The target was the core-binding domain of the tyrosine recombinase XerC from Anoxybacillus flavithermus.

Target sequence: ENVNFTLNLFIEYLQIEKNYSEYTIACYKHDIGEFFEFMEREQIKQLQQVSYSDVRLFLTELHQRKQSSRSIARKMSSLRSFYKFLL

Starting binder: EEEEEEGGASEETRRELRRKRRLLRRYLARNHGNPRPRFRRMARFLGEYADILEAAADTEDPDAVLAAALAIPQ

All structures and binding changes described here were computed by a model rather than measured.

In the first design, Ile72→Val kept predicted binding about level with the parent, the starting binder. This loop residue hydrogen-bonded to the target's Arg56 through its backbone, which valine did just as isoleucine had. The substitution was not carried forward.

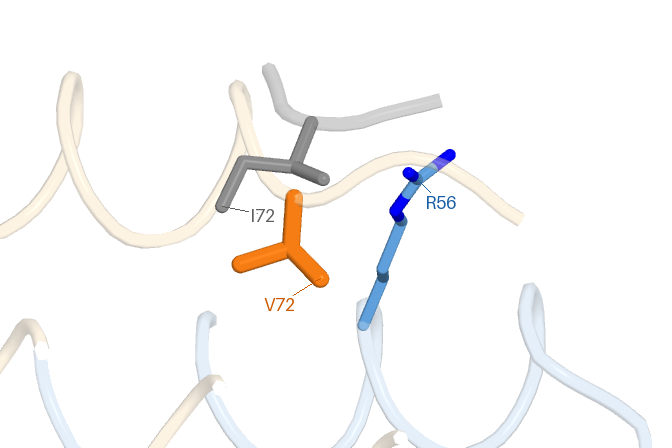
Ile72→Val beside the target's Arg56, with the old side chain in gray, the new one in orange and the target residue in blue. The close-ups each come from a single predicted structure, whose polar contacts are dashed; the description keeps to bonds found in a majority of the models.

Introducing Glu4→Asp, Lys20→Arg, Tyr49→Met and Asp58→Gly gave no real shift in predicted binding. On binder helix 2, Met49 gave up tyrosine's hydrogen bond to the target's Arg56, stayed against Leu59 and reached Met76. Gly58 lost a salt bridge to the target's Arg70, Arg20 kept lysine's contacts, and position 4 stayed off the interface. Gains and losses may have cancelled, and the parent was retained.

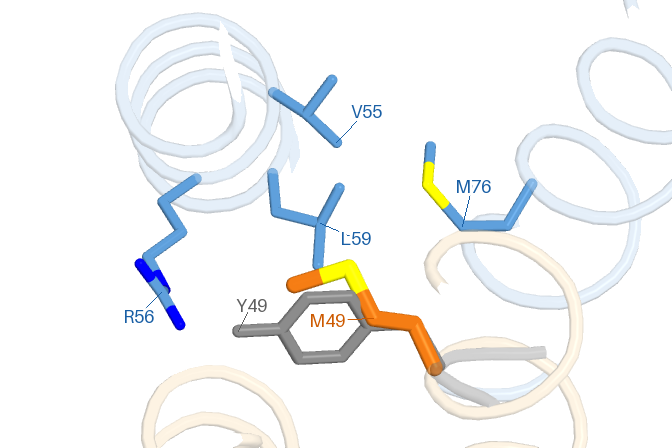
Tyr49→Met among the target's Val55, Arg56, Leu59 and Met76.

Modelled binding by the design with Leu17→Asn, Arg30→Leu, Pro35→Thr and Ala50→Ser resembled that of the parent. On binder helix 1, Leu17 had lain against the target's Leu9, Tyr13, Ile16 and Glu17, and the polar asparagine kept only Ile16. In possible compensation, Ser50 added a hydrogen bond to the target's Ala73 backbone and Thr35 settled against the target's Gln48. Position 30 had no lasting contact. None of the four was kept.

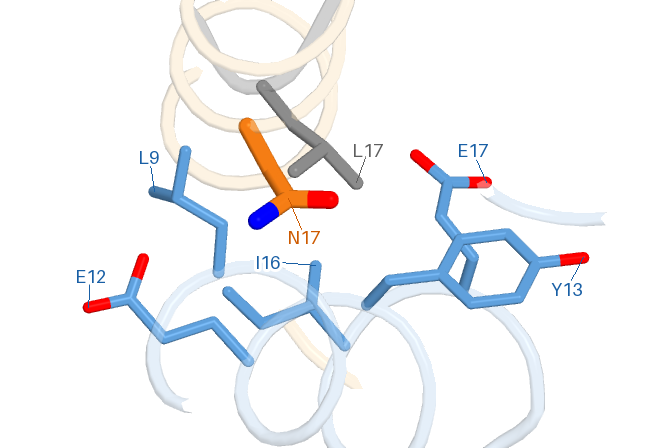
Leu17→Asn facing the target's Leu9, Glu12, Tyr13, Ile16 and Glu17.

Given Leu66→Val, the model expected essentially unaltered binding, so the parent stood. The shorter side chain on binder helix 3 still rested on the target's His63, which suggested that this contact did not need leucine's reach.

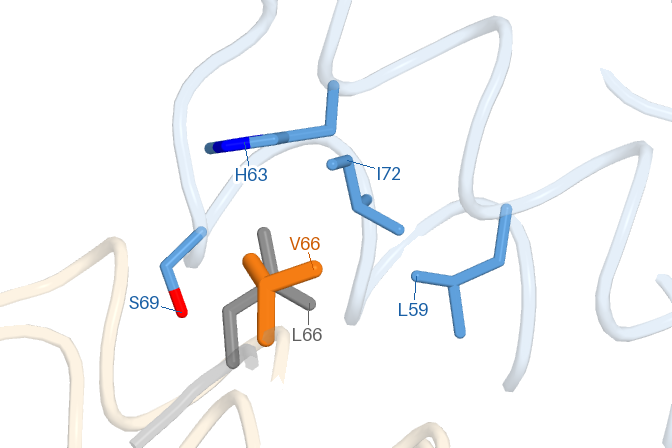
Leu66→Val near the target's Leu59, His63, Ser69 and Ile72.

With Lys20→Arg alone, predicted binding suffered slightly, and lysine stayed. Both side chains lay against the target's Leu9 and formed a salt bridge with its Glu12, so the local contacts did not explain the drop. Farther along helix 1, the binder's Arg25 lost its hold on the target's Leu87, which may have contributed.

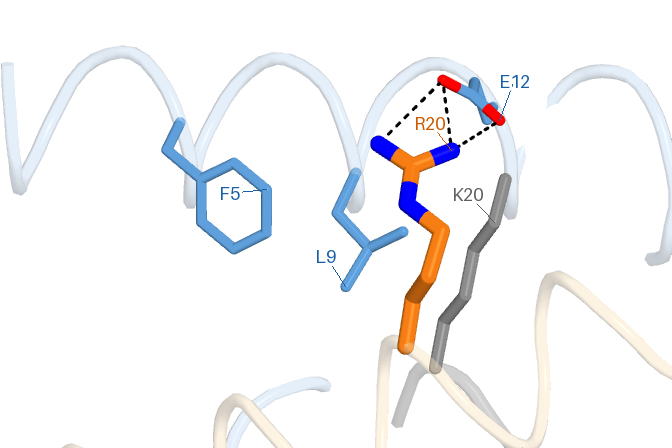
Lys20→Arg with the target's Phe5, Leu9 and Glu12.

Together, Arg21→Phe, Arg36→Trp, Phe39→Trp and Arg41→Ile lowered predicted binding and were dropped. The binder's Arg21 had stretched across the target's Leu9, Tyr13 and Phe85 and hydrogen-bonded to the Phe85 backbone. Phenylalanine, whose ring cannot donate that bond, only grazed the target's Glu17. Trp39 lost the target's Leu47 and Gln48 while gaining Leu87, Trp36 preserved arginine's contacts, and Ile41 leaned on the target's Tyr52. Position 21 was a plausible cause, though it was not tested alone.

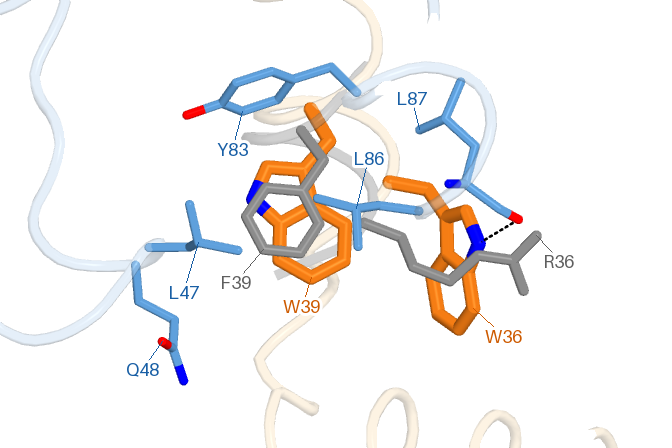
Phe39→Trp and Arg36→Trp by the target's Leu47, Gln48, Tyr83, Leu86 and Leu87.

Introducing Leu66→Gln produced no appreciable shift in computed binding, and leucine stayed. Glutamine let go of the target's His63, but the binder's neighbouring Val65 moved against it, perhaps making up the difference.

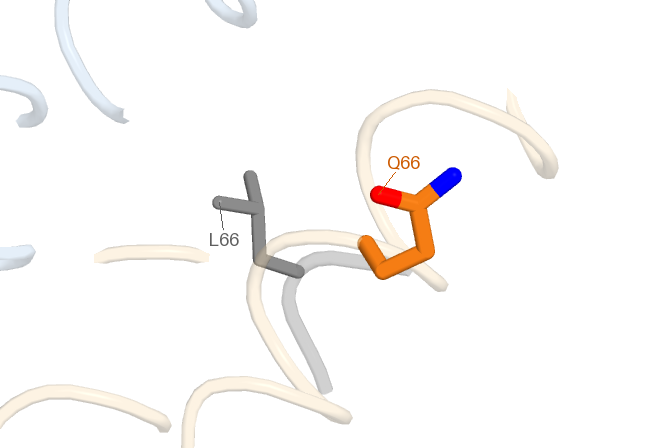
Leu66→Gln, with the old binder laid onto the new pose and no target residue near enough to draw.

Predicted binding with Lys20→Leu, Leu24→Gln, Leu28→His and Pro73→Ile was close to that of the parent, which remained in place. Leu20 traded the salt bridge with the target's Glu12 for nonpolar contact with Phe5. Gln24 went the other way, exchanging leucine's fit against the target's Phe5, Thr6, Leu9 and Phe85 for a hydrogen bond to Thr6. His28 and the Ile73 backbone added hydrogen bonds to the target's Glu1 and Arg56, respectively. The exchanges appeared to balance.

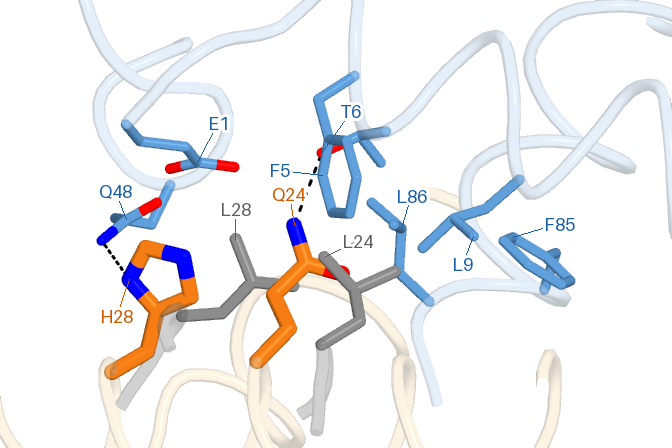
Leu24→Gln and Leu28→His amid the target's Glu1, Phe5, Thr6, Leu9, Gln48 and Phe85.

Given Leu17→Met, Arg40→Trp, Gly47→Glu and Leu70→Gln, the model expected diminished binding, and the set was discarded. Met17 spread to the target's Glu12 and Phe85 while leaving Glu17, Trp40 stayed on the target's Leu87, and Glu47 met its Arg80. Gln70 replaced a hydrophobic contact with the target's Leu59 by a hydrogen bond to Thr60. That exchange, or the binder's Leu24 slipping off the target's Phe5 and Thr6, could have outweighed the gains.

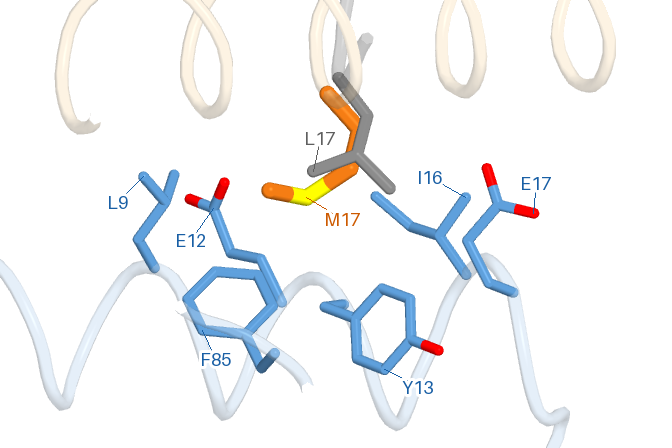
Leu17→Met against the target's Leu9, Glu12, Tyr13, Ile16, Glu17 and Phe85.

As for Leu46→Ile, predicted binding was largely unaffected, and the parent was kept. This helix 2 position sat in a mostly hydrophobic pocket formed by the target's Val55, Leu79, Arg80 and Tyr83. Isoleucine also touched the target's Met76, but rearranging a side chain of the same size seemed to offer little.

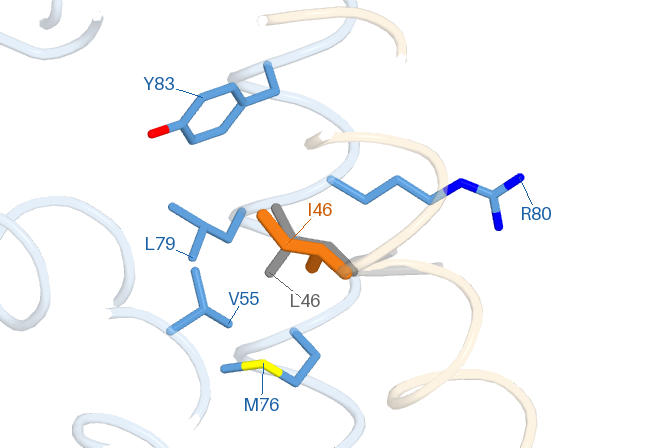
Leu46→Ile among the target's Val55, Met76, Leu79, Arg80 and Tyr83.

Together, Asn31→Glu, Gly33→Pro, Met42→Asn and Tyr49→Met raised predicted binding slightly, and this design became the parent. On binder helix 2, Met42 had covered the target's Val50, Ser51, Tyr52, Val55 and Tyr83. The smaller asparagine stayed against Tyr83 and hydrogen-bonded to the Val50 backbone. Met49 left the target's Arg56 for a wholly nonpolar set of neighbours, Val55, Leu59 and Met76. Glu31 hydrogen-bonded to the target's Gln46, while Pro33 sat in a loop without a partner. No single substitution could be credited, and Tyr49→Met had already appeared in a neutral design.

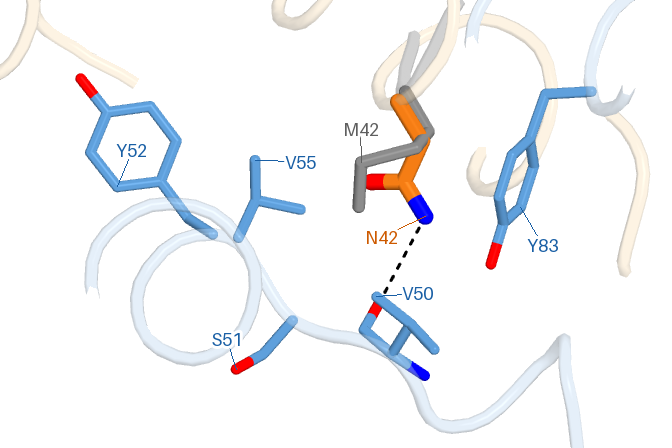
Met42→Asn beside the target's Val50, Ser51, Tyr52, Val55 and Tyr83.

Introducing Pro62→Asp into the new parent brought no clear shift in modelled binding, and it was not kept. Proline on helix 3 had only brushed the target's His63 and Ser69, whereas aspartate hydrogen-bonded to Ser69. The bond may have done little more than replace one to water.

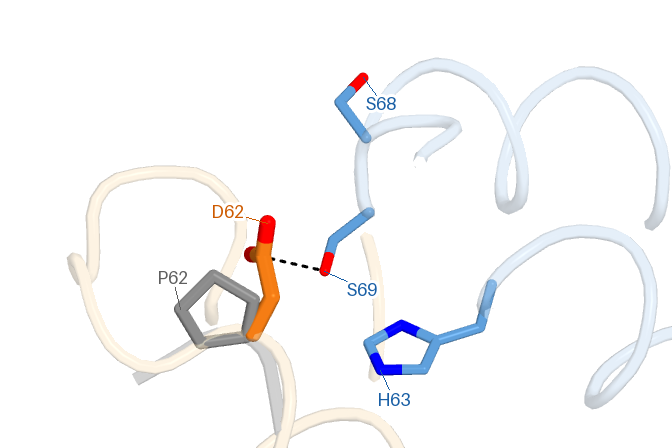
Pro62→Asp near the target's His63, Ser68 and Ser69.

Predicted binding by the Met49→Ile design resembled that of the parent, so methionine stayed. Isoleucine lost the target's Val55 but held Leu59 and Met76, suggesting that this patch accepted either aliphatic shape.

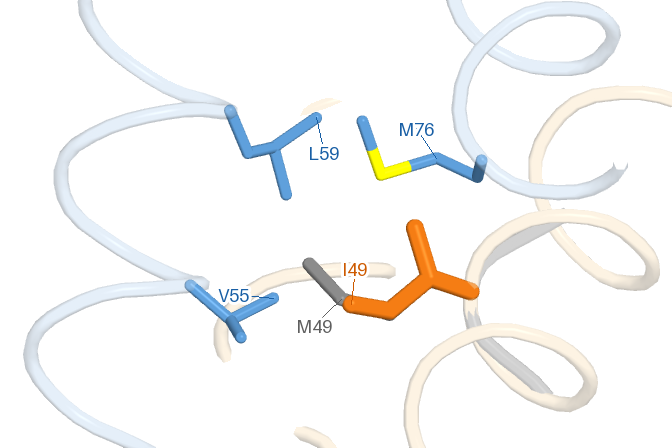
Met49→Ile with the target's Val55, Leu59 and Met76.

Given Lys20→Ile, Glu31→His, Ala57→Gln and Pro62→Thr, the model expected much the same binding, and the parent stood. Ile20 lay against the target's Leu9, Glu12 and Phe85 but had no charge for the salt bridge, which again appeared replaceable. Gln57 hydrogen-bonded to the target's Arg70, where alanine had simply rested. His31 bonded to the target's Gln46 through its own backbone, and Thr62 found no steady partner.

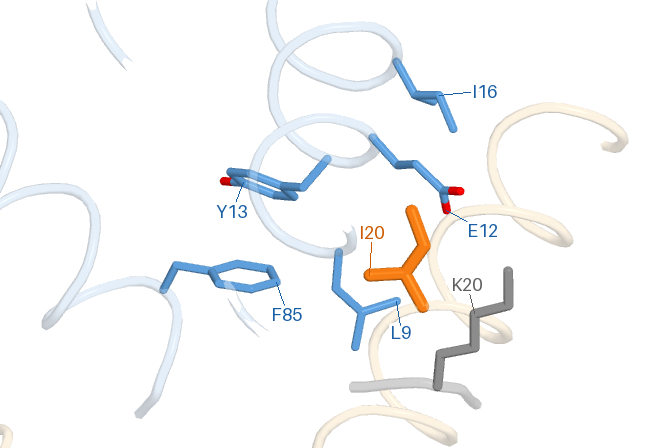
Lys20→Ile facing the target's Leu9, Glu12, Tyr13, Ile16 and Phe85.

With Leu46→Phe, predicted binding improved, and this design became the parent. The ring kept leucine's contacts with the target's Val55, Met76, Leu79, Arg80 and Tyr83 and extended to its Phe35. Since isoleucine had made no difference here, the pocket probably had spare room that the larger, aromatic side chain could fill.

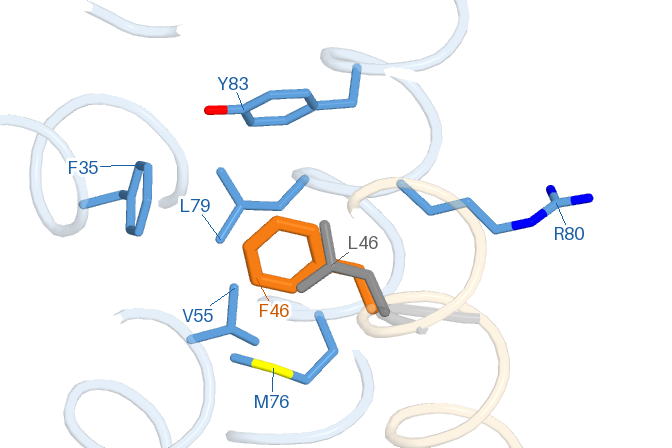
Leu46→Phe among the target's Phe35, Val55, Met76, Leu79, Arg80 and Tyr83.

Here Tyr27→Ala kept computed binding steady and was not adopted. The helix 1 tyrosine had only skimmed the target's Glu1, so removing the ring apparently cost little.

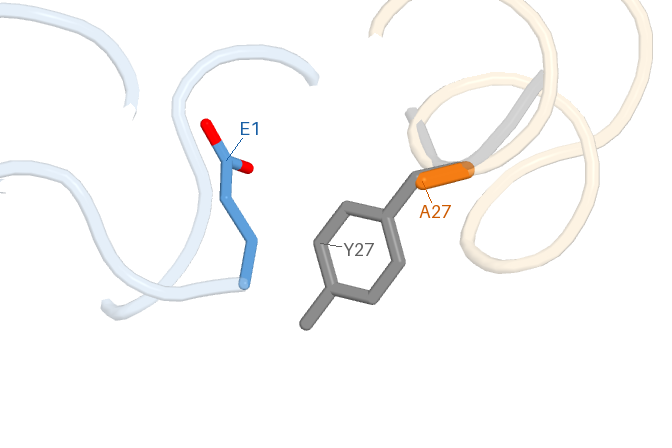
Tyr27→Ala near the target's Glu1.

Introducing Glu1→Asp, Leu23→Arg, Pro35→Ser and Ala64→Val into the binder gave a slight improvement in predicted binding, and all four were carried forward. Only Ser35, on helix 2, touched the target, resting on its Gln48 as proline had. Elsewhere, the binder's Arg18 gained a salt bridge to the target's Glu17, and the binder's His32 a hydrogen bond to that same Gln48. The substituted residues' own contacts did not explain the gain, which may have been indirect.

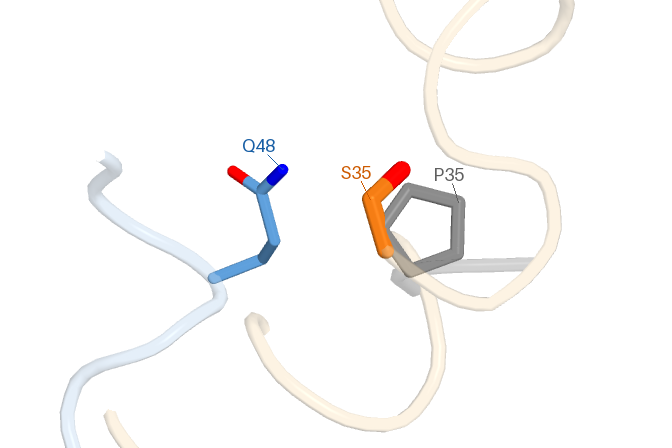
Pro35→Ser beside the target's Gln48.

Predicted binding by the design with Phe45→Met, Glu48→Asp, Met49→Tyr and Ile72→Leu trailed that of the parent, which was retained. Met45 kept the target's Tyr52 and added Val55, Tyr49 had the same neighbours as methionine, and position 48 stayed off the interface. Leu72 lost a backbone hydrogen bond to the target's Tyr52, and the recently gained bonds of the binder's Arg18 and His32 disappeared. Those losses may have mattered, as may returning a polar hydroxyl to position 49 without its former bond to the target's Arg56.

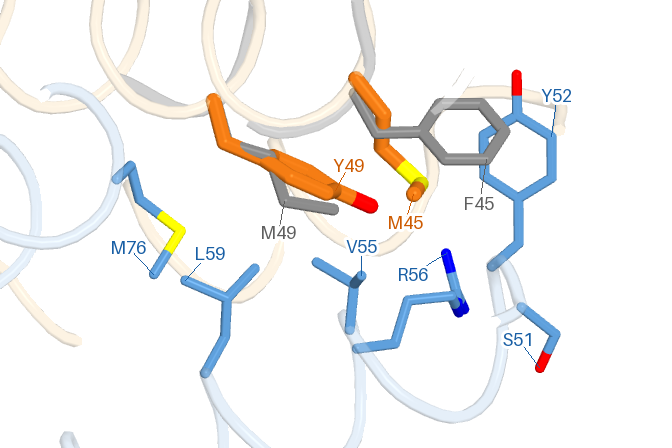
Met49→Tyr and Phe45→Met by the target's Tyr52, Val55, Arg56, Leu59 and Met76.

Given Phe45→Leu, the model expected slightly improved binding, and the substitution was kept. On binder helix 2, phenylalanine had touched only the target's Tyr52, while leucine also reached Val55, perhaps fitting more easily beside the binder's bulky Phe46. Methionine had reached the same residues in a design that fared worse, so either leucine's shape mattered or the other substitutions there masked a benefit.

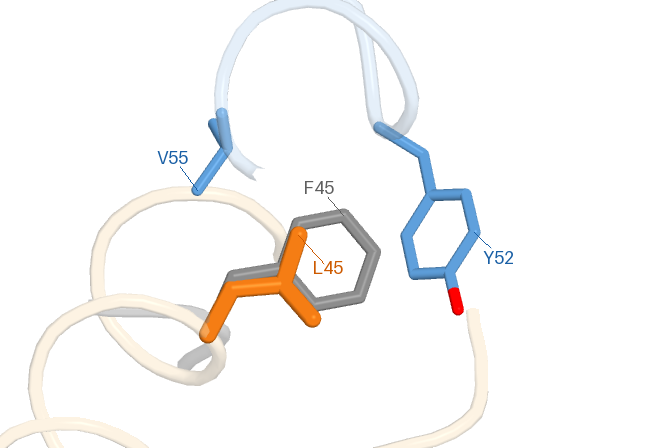
Phe45→Leu against the target's Tyr52 and Val55.

That design was the best overall, with a confidently modelled interface and predicted binding far better than at the start. It carried Glu1→Asp, Leu23→Arg, Asn31→Glu, Gly33→Pro, Pro35→Ser, Met42→Asn, Phe45→Leu, Leu46→Phe, Tyr49→Met and Ala64→Val.

Final binder: DEEEEEGGASEETRRELRRKRRRLRRYLAREHPNSRPRFRRNARLFGEMADILEAAADTEDPDVVLAAALAIPQ

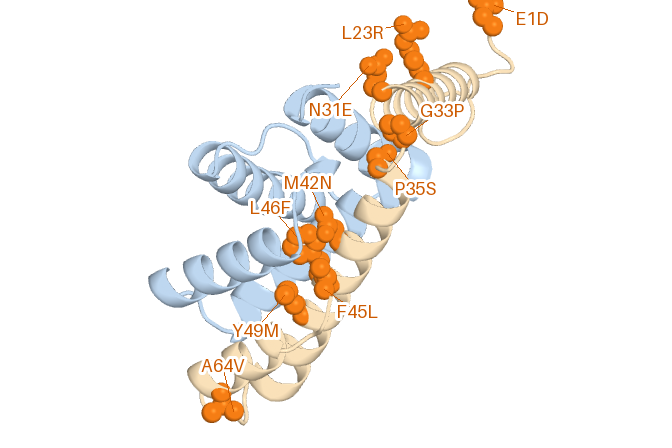
The whole final complex, with the target in pale blue, the binder in pale orange and side chains that differ from the start as orange spheres.

The predictions favored a binder whose helix 2 presented a well-fitted hydrophobic face. The clearest preference was for phenylalanine at position 46, reaching the target's Phe35, followed by leucine at 45 against the target's Tyr52 and Val55. Methionine or isoleucine at 49 suited the target's Leu59 and Met76. The binder's Phe39 covered the target's Leu47, Tyr83 and Leu86, and asparagine at 42 bonded to the target's backbone, although neither position was tested alone. On helix 1, the best design kept Leu17 and Leu24 against the target's Leu9, and Arg21 bonded to the target's Phe85 backbone. Lysine was slightly preferred to arginine at binder position 20.

Single substitutions at binder positions 27, 62, 66 and 72 made little predicted difference, even when one added a hydrogen bond. The changes to avoid, each seen only alongside others, were new aromatic rings at 21, 36 and 39, a polar replacement for Leu70, and a return to tyrosine at 49.